Biochemist: What is the target, and where is its site?

Structural biologist: It is alpha-ribazole phosphatase from Enterobacterales. The site is mostly helices and loops, rich in tryptophan, histidine and arginine. Nothing here is measured; structures and outcomes are all computed predictions.

Biochemist: The binder is an antibody Fv, numbered sequentially along each chain.

The target sequence is: MRLFLVRHGQTEANLSGVFCGTTDVHLTEIGVAQARQVADWLKDIDFTSAACSGLARAKQTADIVLQSHALTAVPDTTLNEMHFGDWEMRHHRDLQREDAENWAAWVADWQHARPTAGESFPEFSMRIERAAQALLTQNNVQGNHLWVAHQGALSLLLAKLLAMPAAAMWHFHFEQGTYSVLDIQDGCVTLRAFNQRTSWQLESRE

The starting design is: VH: EVTLKESGPALVKPTQTLTLTCTFSGFAPPKYGIEDGWIRQPPGKALEWLANINLDNIKHYNPSLKNRLTISKDTSKNQVVLTMTNMDPVDTATYYCARAQLGTFYVWGQGTMVTVSS VL: DIQMTQSPSSLSASVGDRVTITCLASEDIKGDVAWYQQKPGKAPKLLIYAADNLQSGVPSRFSGSGSGTDYTLTISSLQPEDFATYYCQQYRTNVYTFGGGTKVEIK

Predicted starting complex, target first:
């Protein structure tokens, strides 16, 4: 199969620099324009299926990217961003004083920490692992597929698909207003393109 | 370790546009809350913050200079670029690029002196 | 903009002296202050962040304190290498501002 990965467009949470996991913010005007640019680059791709996270910003991005396709992305909550609990919509400046103990624990060891009342990194990692294993075990799936999600979810997914440690996720910054391409065949994953800003070549239809 | 190096013209005439480039080299583990930015210092005077840009291309500018400043990234060259229009002799300064984490500048370039004179 | 008023603008001190430098913010910055050391012809160096956190590799004679609008950098026993100019910086907002600087000179 060929998998196209898209990070949702810009939101107000991105502009203000707050933690945003399951808080259901919407795209800005720039975020909409970013999704339209990706739509233009992918308009000639014949998608067999599409999925997005259950969050509005991912659904909005997916709807725009697929605007010229006879296909609607299926929501999949395993692709949601990490749930930040009481940290949702708060800036780190405030957290380091208002939730100092848990903030310090997260800074010291994010891989074993939990935002207060949120999803721990191990819990987040486990559900992204399930999504990665579903892709790796689907040997009879053909064609082009679209997944629209979030920076944390996509970067961790990519690290797991490439058999890398979880910490490698920080090396994969998915840019808004771009797309990335994986080929997955018999459990072998090849990163074909990352953060592309051009129309995908006609060979991608074959 | 990451290192930063400023490059650009040392001499600019009044009204001209200044373009400064910060080149990043070396390697450090990724960290959250990273921004890259520019700070200037006129001879014998205080530091003045100019602009920052983050990984998502979110930009912030010094409000007093906002109409004259543009910050951008060229990720293909590991560079951050500052453009400042309508240069004046009062803009004569050492210009630093620096990397911030969570709003604090923990690594700086060596600085480049820019003189604005007719 | 949040203005940072730094005092004194300069001071003279001897090796071994306790040195205190102050910054006054124009509004409550909730501890979002950093302190920098700059030696002549060199780039600034981060000393203190979040009002009282010592940056890695900075000697323990440096300390920060304060809350609200009033913040202090203290050098408990001045060393020869500490003669420099010191700056505070607020980062409470995305519009960063520096204090005017304090030049610490040998007496």
């Amino acid at each position: 199969m060929r998998l196209f990965l898209v990070r949702h467009g810009q939101t107000e949470a991105n502009l203000s620099g707050v933690f945003c996991g399951t808080t259901d913010v919407h795209l800005t005007e720039i975020g909409v324009a970013q999704a339209r640019q990706v739509a233009d680059w992918l308009k000639d791709i014949d998608f067999t299926s599409a999925a997005c996270s259950g969050l509005a910003r991912a659904k909005q991005t997916a709807d725009i990217v697929l605007q010229s396709h006879a296909l609607t992305a299926v929501p999949d909550t395993t692709l949601n961003e990490m749930h930040f609990g009481d940290w949702e919509m708060r800036h780190h400046r405030d957290l380091q004083r208002e939730d100092a103990e848990n903030w310090a624990a997260w800074v010291a060891d994010w891989q074993h920490a939990r935002p207060t009342a949120g999803e721990s990194f191990p819990e987040f990692s486990m559900r992204i692992e399930r999504a990665a294993q579903a892709l790796l075990t689907q040997n009879n799936v053909q064609g082009n597929h679209l997944w629209v999600a979030h920076q944390g979810a996509l970067s961790l997914l990519l690290a797991k698909l490439l058999a890398m440690p979880a910490a490698a996720m920080w090396h994969f910054h998915f840019e808004q207003g771009t797309y990335s391409v994986l080929d997955i065949q018999d459990g072998c994953v090849t990163l074909r393109a990352f953060n592309q800003r051009t129309s995908w070549q006609l060979e991608s239809r074959e | 370790e990451v290192t930063l190096k400023e490059s650009g013209p040392a001499l600019v005439k009044p009204t001209q546009t200044l373009t400064l480039t910060c080149t990043f080299s070396g390697f450090a583990p990724p960290k959250y809350g990273i921004e890259d930015g520019w700070i200037r210092q006129p001879p014998g005077k205080a530091l003045e913050w100019l602009a920052n840009i983050n990984l998502d291309n979110i930009k912030h500018y010094n409000p007093s200079l906002k109409n004259r400043l543009t910050i951008s990234k060229d990720t293909s060259k590991n560079q951050v670029v500052l453009t400042m229009t309508n240069m004046d002799p009062v803009d004569t300064a050492t210009y630093y690029c620096a990397r911030a984490q969570l709003g604090t500048f923990y690594v700086w370039g060596q600085g480049t002196m820019v003189t604005v004179s007719s | 903009d949040i203005q940072m008023t730094q005092s004194p603008s300069s001071l003279s001190a001897s090796v071994g002296d306790r040195v205190t430098i102050t910054c006054l913010a124009s509004e409550d910055i909730k501890g979002d202050v950093a302190w920098y050391q700059q030696k002549p012809g060199k780039a600034p160096k981060l000393l203190i962040y979040a009002a009282d956190n010592l940056q890695s590799g900075v000697p323990s004679r440096f300390s920060g304190s304060g809350s609200g609008t009033d913040y202090t950098l203290t050098i408990s026993s001045l060393q020869p290498e500490d003669f420099a100019t010191y700056y505070c910086q607020q980062y409470r907002t995305n519009v960063y501002t520096f204090g005017g600087g304090t030049k610490v000179e040998i007496k």

The best design so far is our reference. In CDR-L1, VL Asp32 hydrogen-bonds to target Gln96 and forms a salt bridge with Arg97. Should VL D32W bind worse?

Structural biologist: Yes, it is predicted to bind worse than the reference. No reliable pose emerges, but tryptophan may be too bulky here.

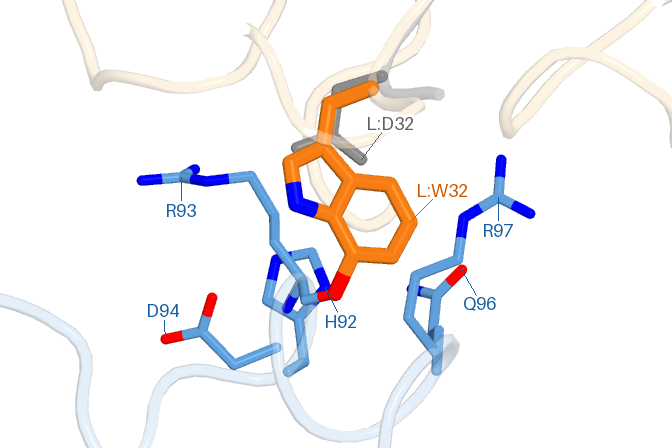
VL D32W is shown near target Gln96 and Arg97, with the old side chain gray, the new one orange and target residues blue. The close-ups each come from a single predicted structure, whose polar contacts are dashed; some don't hold up in repeat predictions, and the text doesn't count them.

Biochemist: In CDR-H1, VH Pro30 rests against target Trp170 and His171. Does VH P30N enhance affinity?

Structural biologist: Yes, predicted affinity rises, making this the reference. Asparagine only grazes target Trp170, but VH Tyr32 gains contact with target Phe19, so removing proline may let the loop resettle.

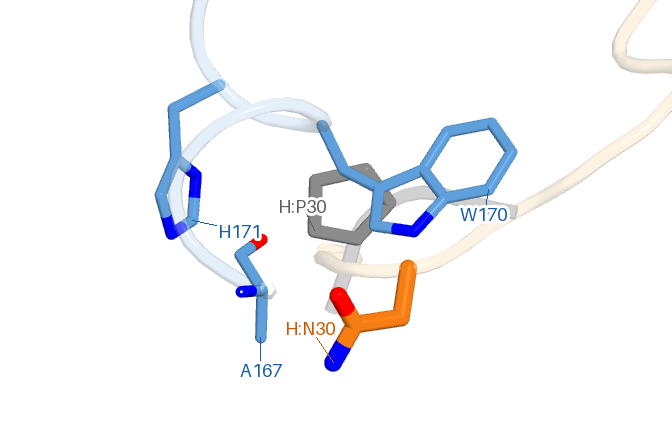
VH P30N is shown with target Trp170 and His171.

Biochemist: In CDR-L3, VL Asn94 hydrogen-bonds to target Arg93. How does VL N94Q compare?

Structural biologist: It is predicted to fall short. Glutamine merely brushes target His91 and Arg93; its extra length probably misplaces the amide.

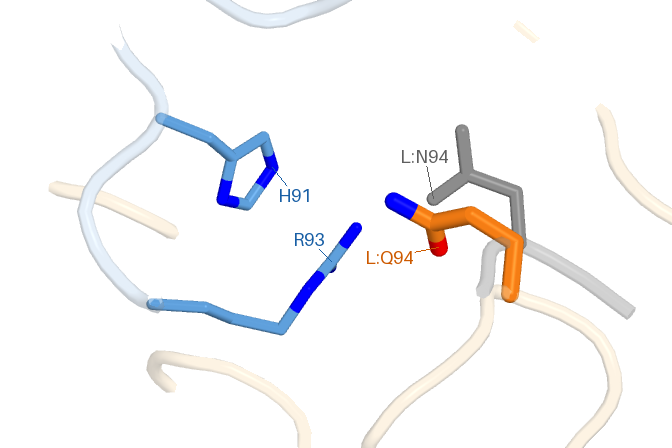
VL N94Q is shown with target His91 and Arg93.

Biochemist: VH Lys31 grazes target Trp170, while VH Asp56, in CDR-H2, forms a salt bridge with target Arg7 and hydrogen-bonds to His173. Is complex formation favoured by VH K31F with D56Q?

Structural biologist: It is strongly disfavoured in the prediction, with no dependable pose. Losing the salt bridge could matter, but this design cannot separate the swaps.

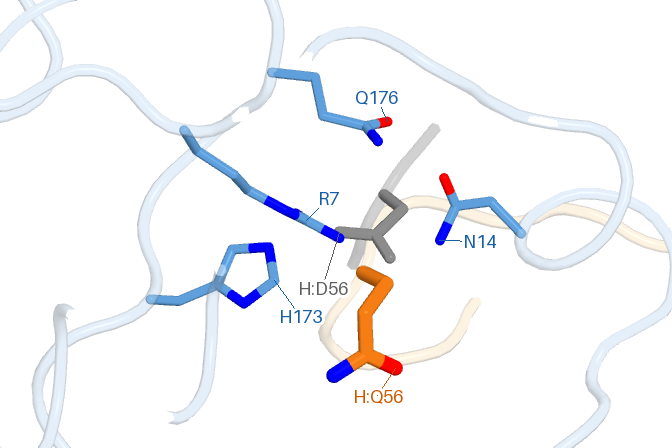
VH D56Q is shown with target Arg7 and His173.

Biochemist: In CDR-H3, VH Leu102 lies against target His92. Should VH L102F bind worse?

Structural biologist: No, it is expected to bind far better and becomes the reference. Phenylalanine keeps that contact and reaches target Trp103 and Trp106, although VH Tyr32 leaves target Phe19. The larger ring probably fills this aromatic patch better.

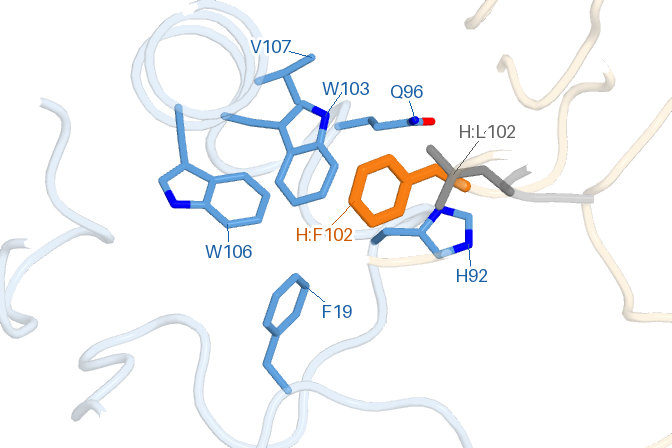
VH L102F is shown with target His92, Trp103 and Trp106.

Biochemist: VH Tyr32 now sits against target Trp106 and Trp170. Does VH Y32M enhance affinity?

Structural biologist: No, predicted affinity is comparable, so tyrosine stays. Methionine touches both tryptophans too, suggesting that hydrophobic bulk suffices.

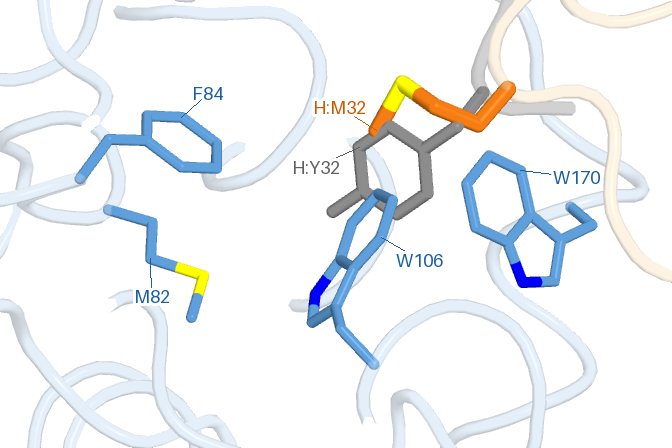
VH Y32M is shown with target Trp106 and Trp170.

Biochemist: VL Arg92 contacts target Arg93, with a backbone hydrogen bond, and forms a salt bridge with target Asp94. It also lies near the positive charges of target Arg93 and Arg97. How does VL R92Q compare?

Structural biologist: It closely matches the reference in predicted affinity, so arginine stays. Only the backbone bond remains, and VH Asn30 loses contact with target Trp170. Reduced repulsion may offset those losses.

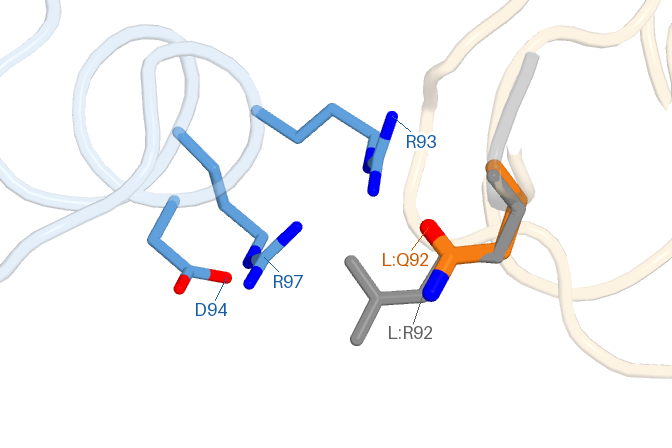
VL R92Q is shown with target Arg93, Asp94 and Arg97.

Biochemist: In CDR-L1, VL Lys30 meets target Arg97 through packing and a backbone hydrogen bond. Does VL K30R favour or disfavour the complex?

Structural biologist: Neither, as modelled, and lysine stays. Arginine keeps the backbone bond and adds a salt bridge to target Asp94, while VL Arg92 no longer crowds target Arg97. These contacts don't explain the lack of gain.

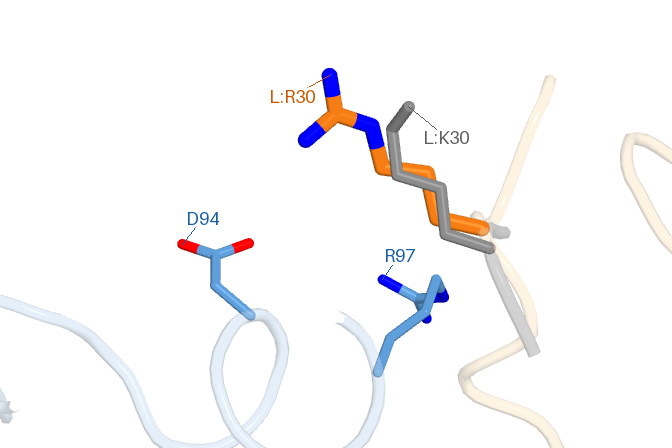
VL K30R is shown with target Asp94 and Arg97.

Biochemist: In CDR-H3, VH Gly103 scarcely reaches target His92. Should VH G103F bind worse?

Structural biologist: Yes, weaker binding is predicted. That is despite the ring contacting target His92 and Arg93, and VH Tyr32 reaching target Trp110. Perhaps the loop needs glycine's flexibility or small size.

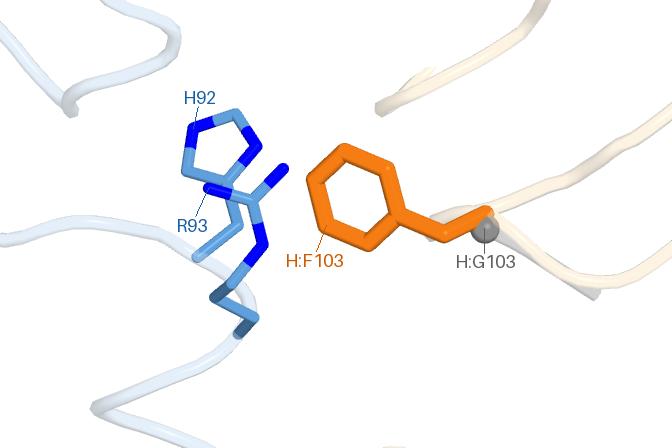
VH G103F is shown with target His92 and Arg93.

Biochemist: VH Phe27, in CDR-H1, covers target Trp170 and His171, and VH Phe102 meets target His92, Trp103 and Trp106. Does VH F27M with F102Q enhance affinity?

Structural biologist: No, computed affinity is greatly diminished. Methionine finds no lasting contact. Glutamine still touches target His92 and hydrogen-bonds to it and Gln96, but loses both tryptophans, while VH Ile58 gains target Asn14. Lost aromatic packing is the likely cost, though neither swap is isolated.

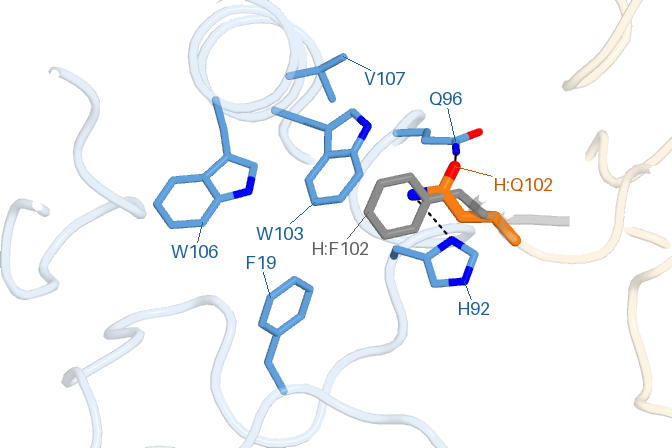
VH F102Q is shown with target His92, Gln96, Trp103 and Trp106.

Biochemist: VH Asp56 still engages target Arg7 and His173. How does VH D56S alone compare?

Structural biologist: It is predicted to fall far short, with no trustworthy pose. Both designs lacking this aspartate fare badly, suggesting that target Arg7 needs a negative partner.

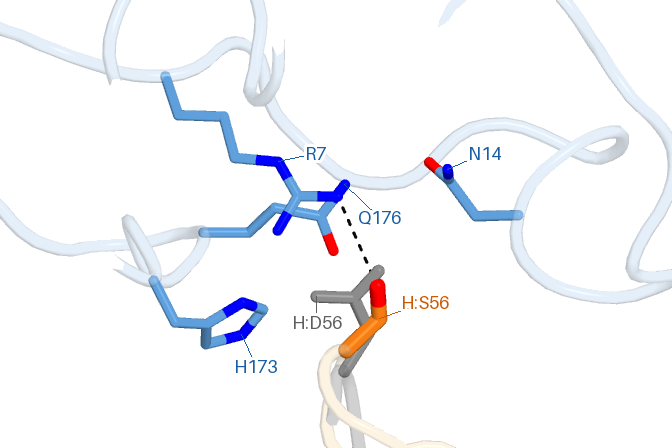
VH D56S is shown with target Arg7 and His173.

Biochemist: VH Asn57, in CDR-H2, has no consistent target contact, and VL Asn94 hydrogen-bonds to target Arg93. Is the complex favoured by VH N57H with VL N94D?

Structural biologist: It is favoured in the prediction, and both swaps enter the reference. Histidine hydrogen-bonds to target Glu175, and aspartate forms a salt bridge with target Arg93. Either could account for the gain.

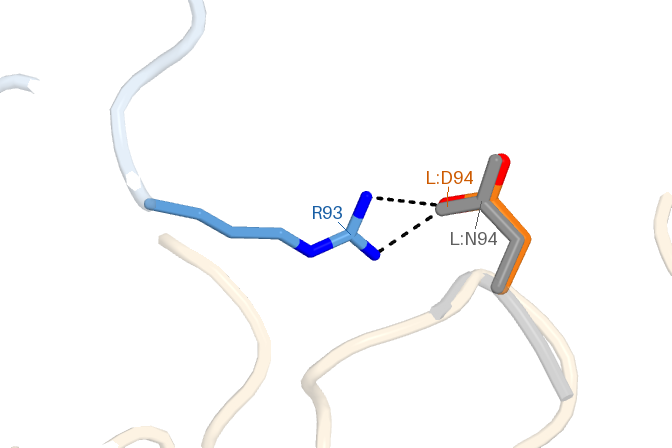
VL N94D is shown with target Arg93.

Biochemist: VL Asp32 by now only skims target Arg93 and Gln96. Should VL D32S bind worse?

Structural biologist: No, it is expected to bind better and is carried forward. Serine hardly touches target Arg93, but VL Ala50, Tyr91 and Arg92 gain packing against target Gln96, His92 and Arg93, respectively. A smaller residue probably lets its neighbours approach, which also fits the tryptophan result.

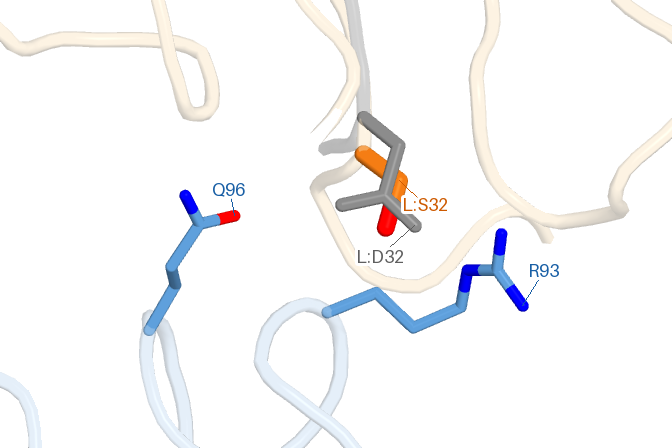
VL D32S is shown with target Arg93 and Gln96.

Biochemist: VL Lys30 retains its packing and backbone bond with target Arg97. Does VL K30G enhance affinity?

Structural biologist: No, modelled affinity is comparable, and lysine stays. Glycine just grazes target Arg97, and VH Pro29 loses a backbone bond to target Trp170. Apparently this lysine contributes little.

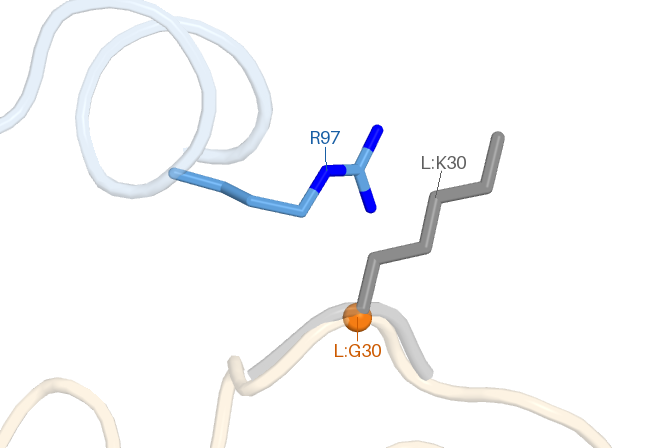
VL K30G is shown with target Arg97.

Biochemist: VH Phe102 nestles against target His92, Trp103 and Trp106, with a backbone bond to that histidine. How does VH F102T compare?

Structural biologist: Its predicted affinity falls short. Threonine hydrogen-bonds to target His92 and touches it and Arg93, but misses both tryptophans. VH Tyr32 shifts from target Trp170 to His92 and Trp103, while VH Phe27 and Asn30 lose target Trp170 and Trp110, respectively. Threonine seems too small for the patch.

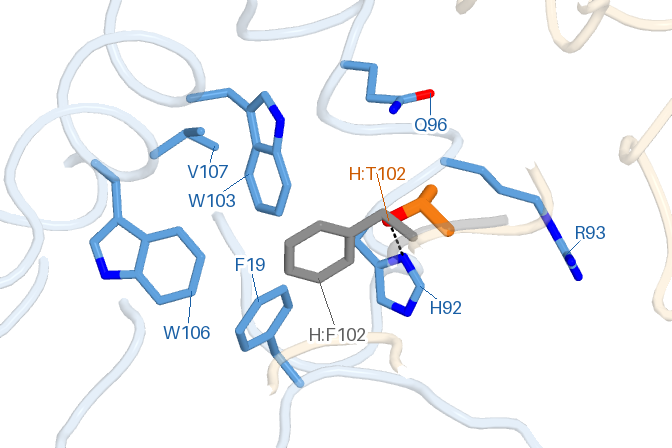
VH F102T is shown with target His92, Arg93, Trp103 and Trp106.

Biochemist: VL Asp94 has its salt bridge with target Arg93. Does VL D94N favour or disfavour the complex?

Structural biologist: Neither, by prediction, so aspartate stays. Asparagine makes a hydrogen bond instead, and VH Pro29 loses its backbone bond to target Trp170. The charge seems dispensable, hinting that VH N57H matters more in the earlier pair.

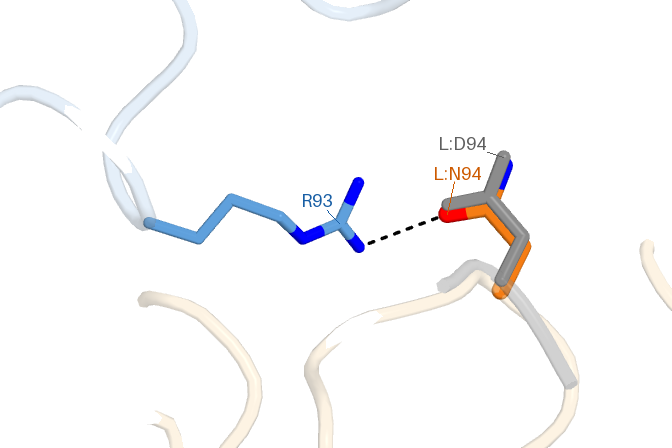
VL D94N is shown with target Arg93.

Biochemist: Which design is best overall?

Structural biologist: The one combining VH P30N, N57H and L102F with VL D32S and N94D. It is predicted to bind far better than the start, with a confidently modelled interface.

Its sequence is: VH: EVTLKESGPALVKPTQTLTLTCTFSGFAPNKYGIEDGWIRQPPGKALEWLANINLDHIKHYNPSLKNRLTISKDTSKNQVVLTMTNMDPVDTATYYCARAQFGTFYVWGQGTMVTVSS VL: DIQMTQSPSSLSASVGDRVTITCLASEDIKGSVAWYQQKPGKAPKLLIYAADNLQSGVPSRFSGSGSGTDYTLTISSLQPEDFATYYCQQYRTDVYTFGGGTKVEIK

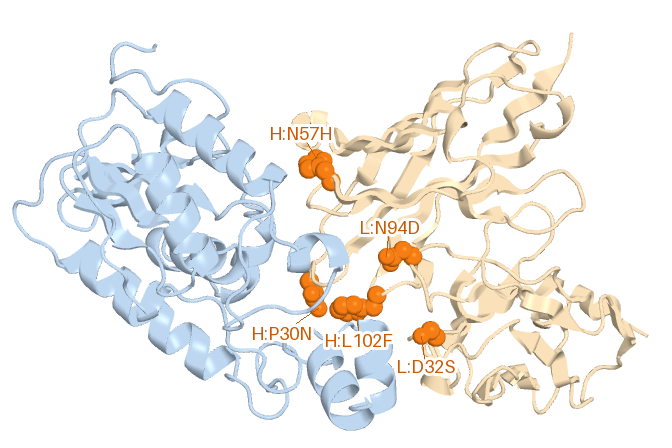
The whole final complex is shown with the target pale blue, the binder pale orange and side chains that differ from the start as orange spheres.

Biochemist: What does this target want from a binder?

Structural biologist: The predictions chiefly favour an aromatic ring at VH 102, against target His92, Trp103 and Trp106, and aspartate at VH 56, facing target Arg7. Around these, the best design places VH Phe27 and a large hydrophobic residue at VH 32 against target Trp170, and VH His57 beside target Glu175. The predictions also prefer asparagine to proline at VH 30, a small residue at VL 32, and aspartate or asparagine at VL 94 for target Arg93. VL 30 and 92 look tolerant. Avoid neutralising VH 56, making VH 102 polar, lengthening VL 94, or adding bulk at VH 103 or VL 32.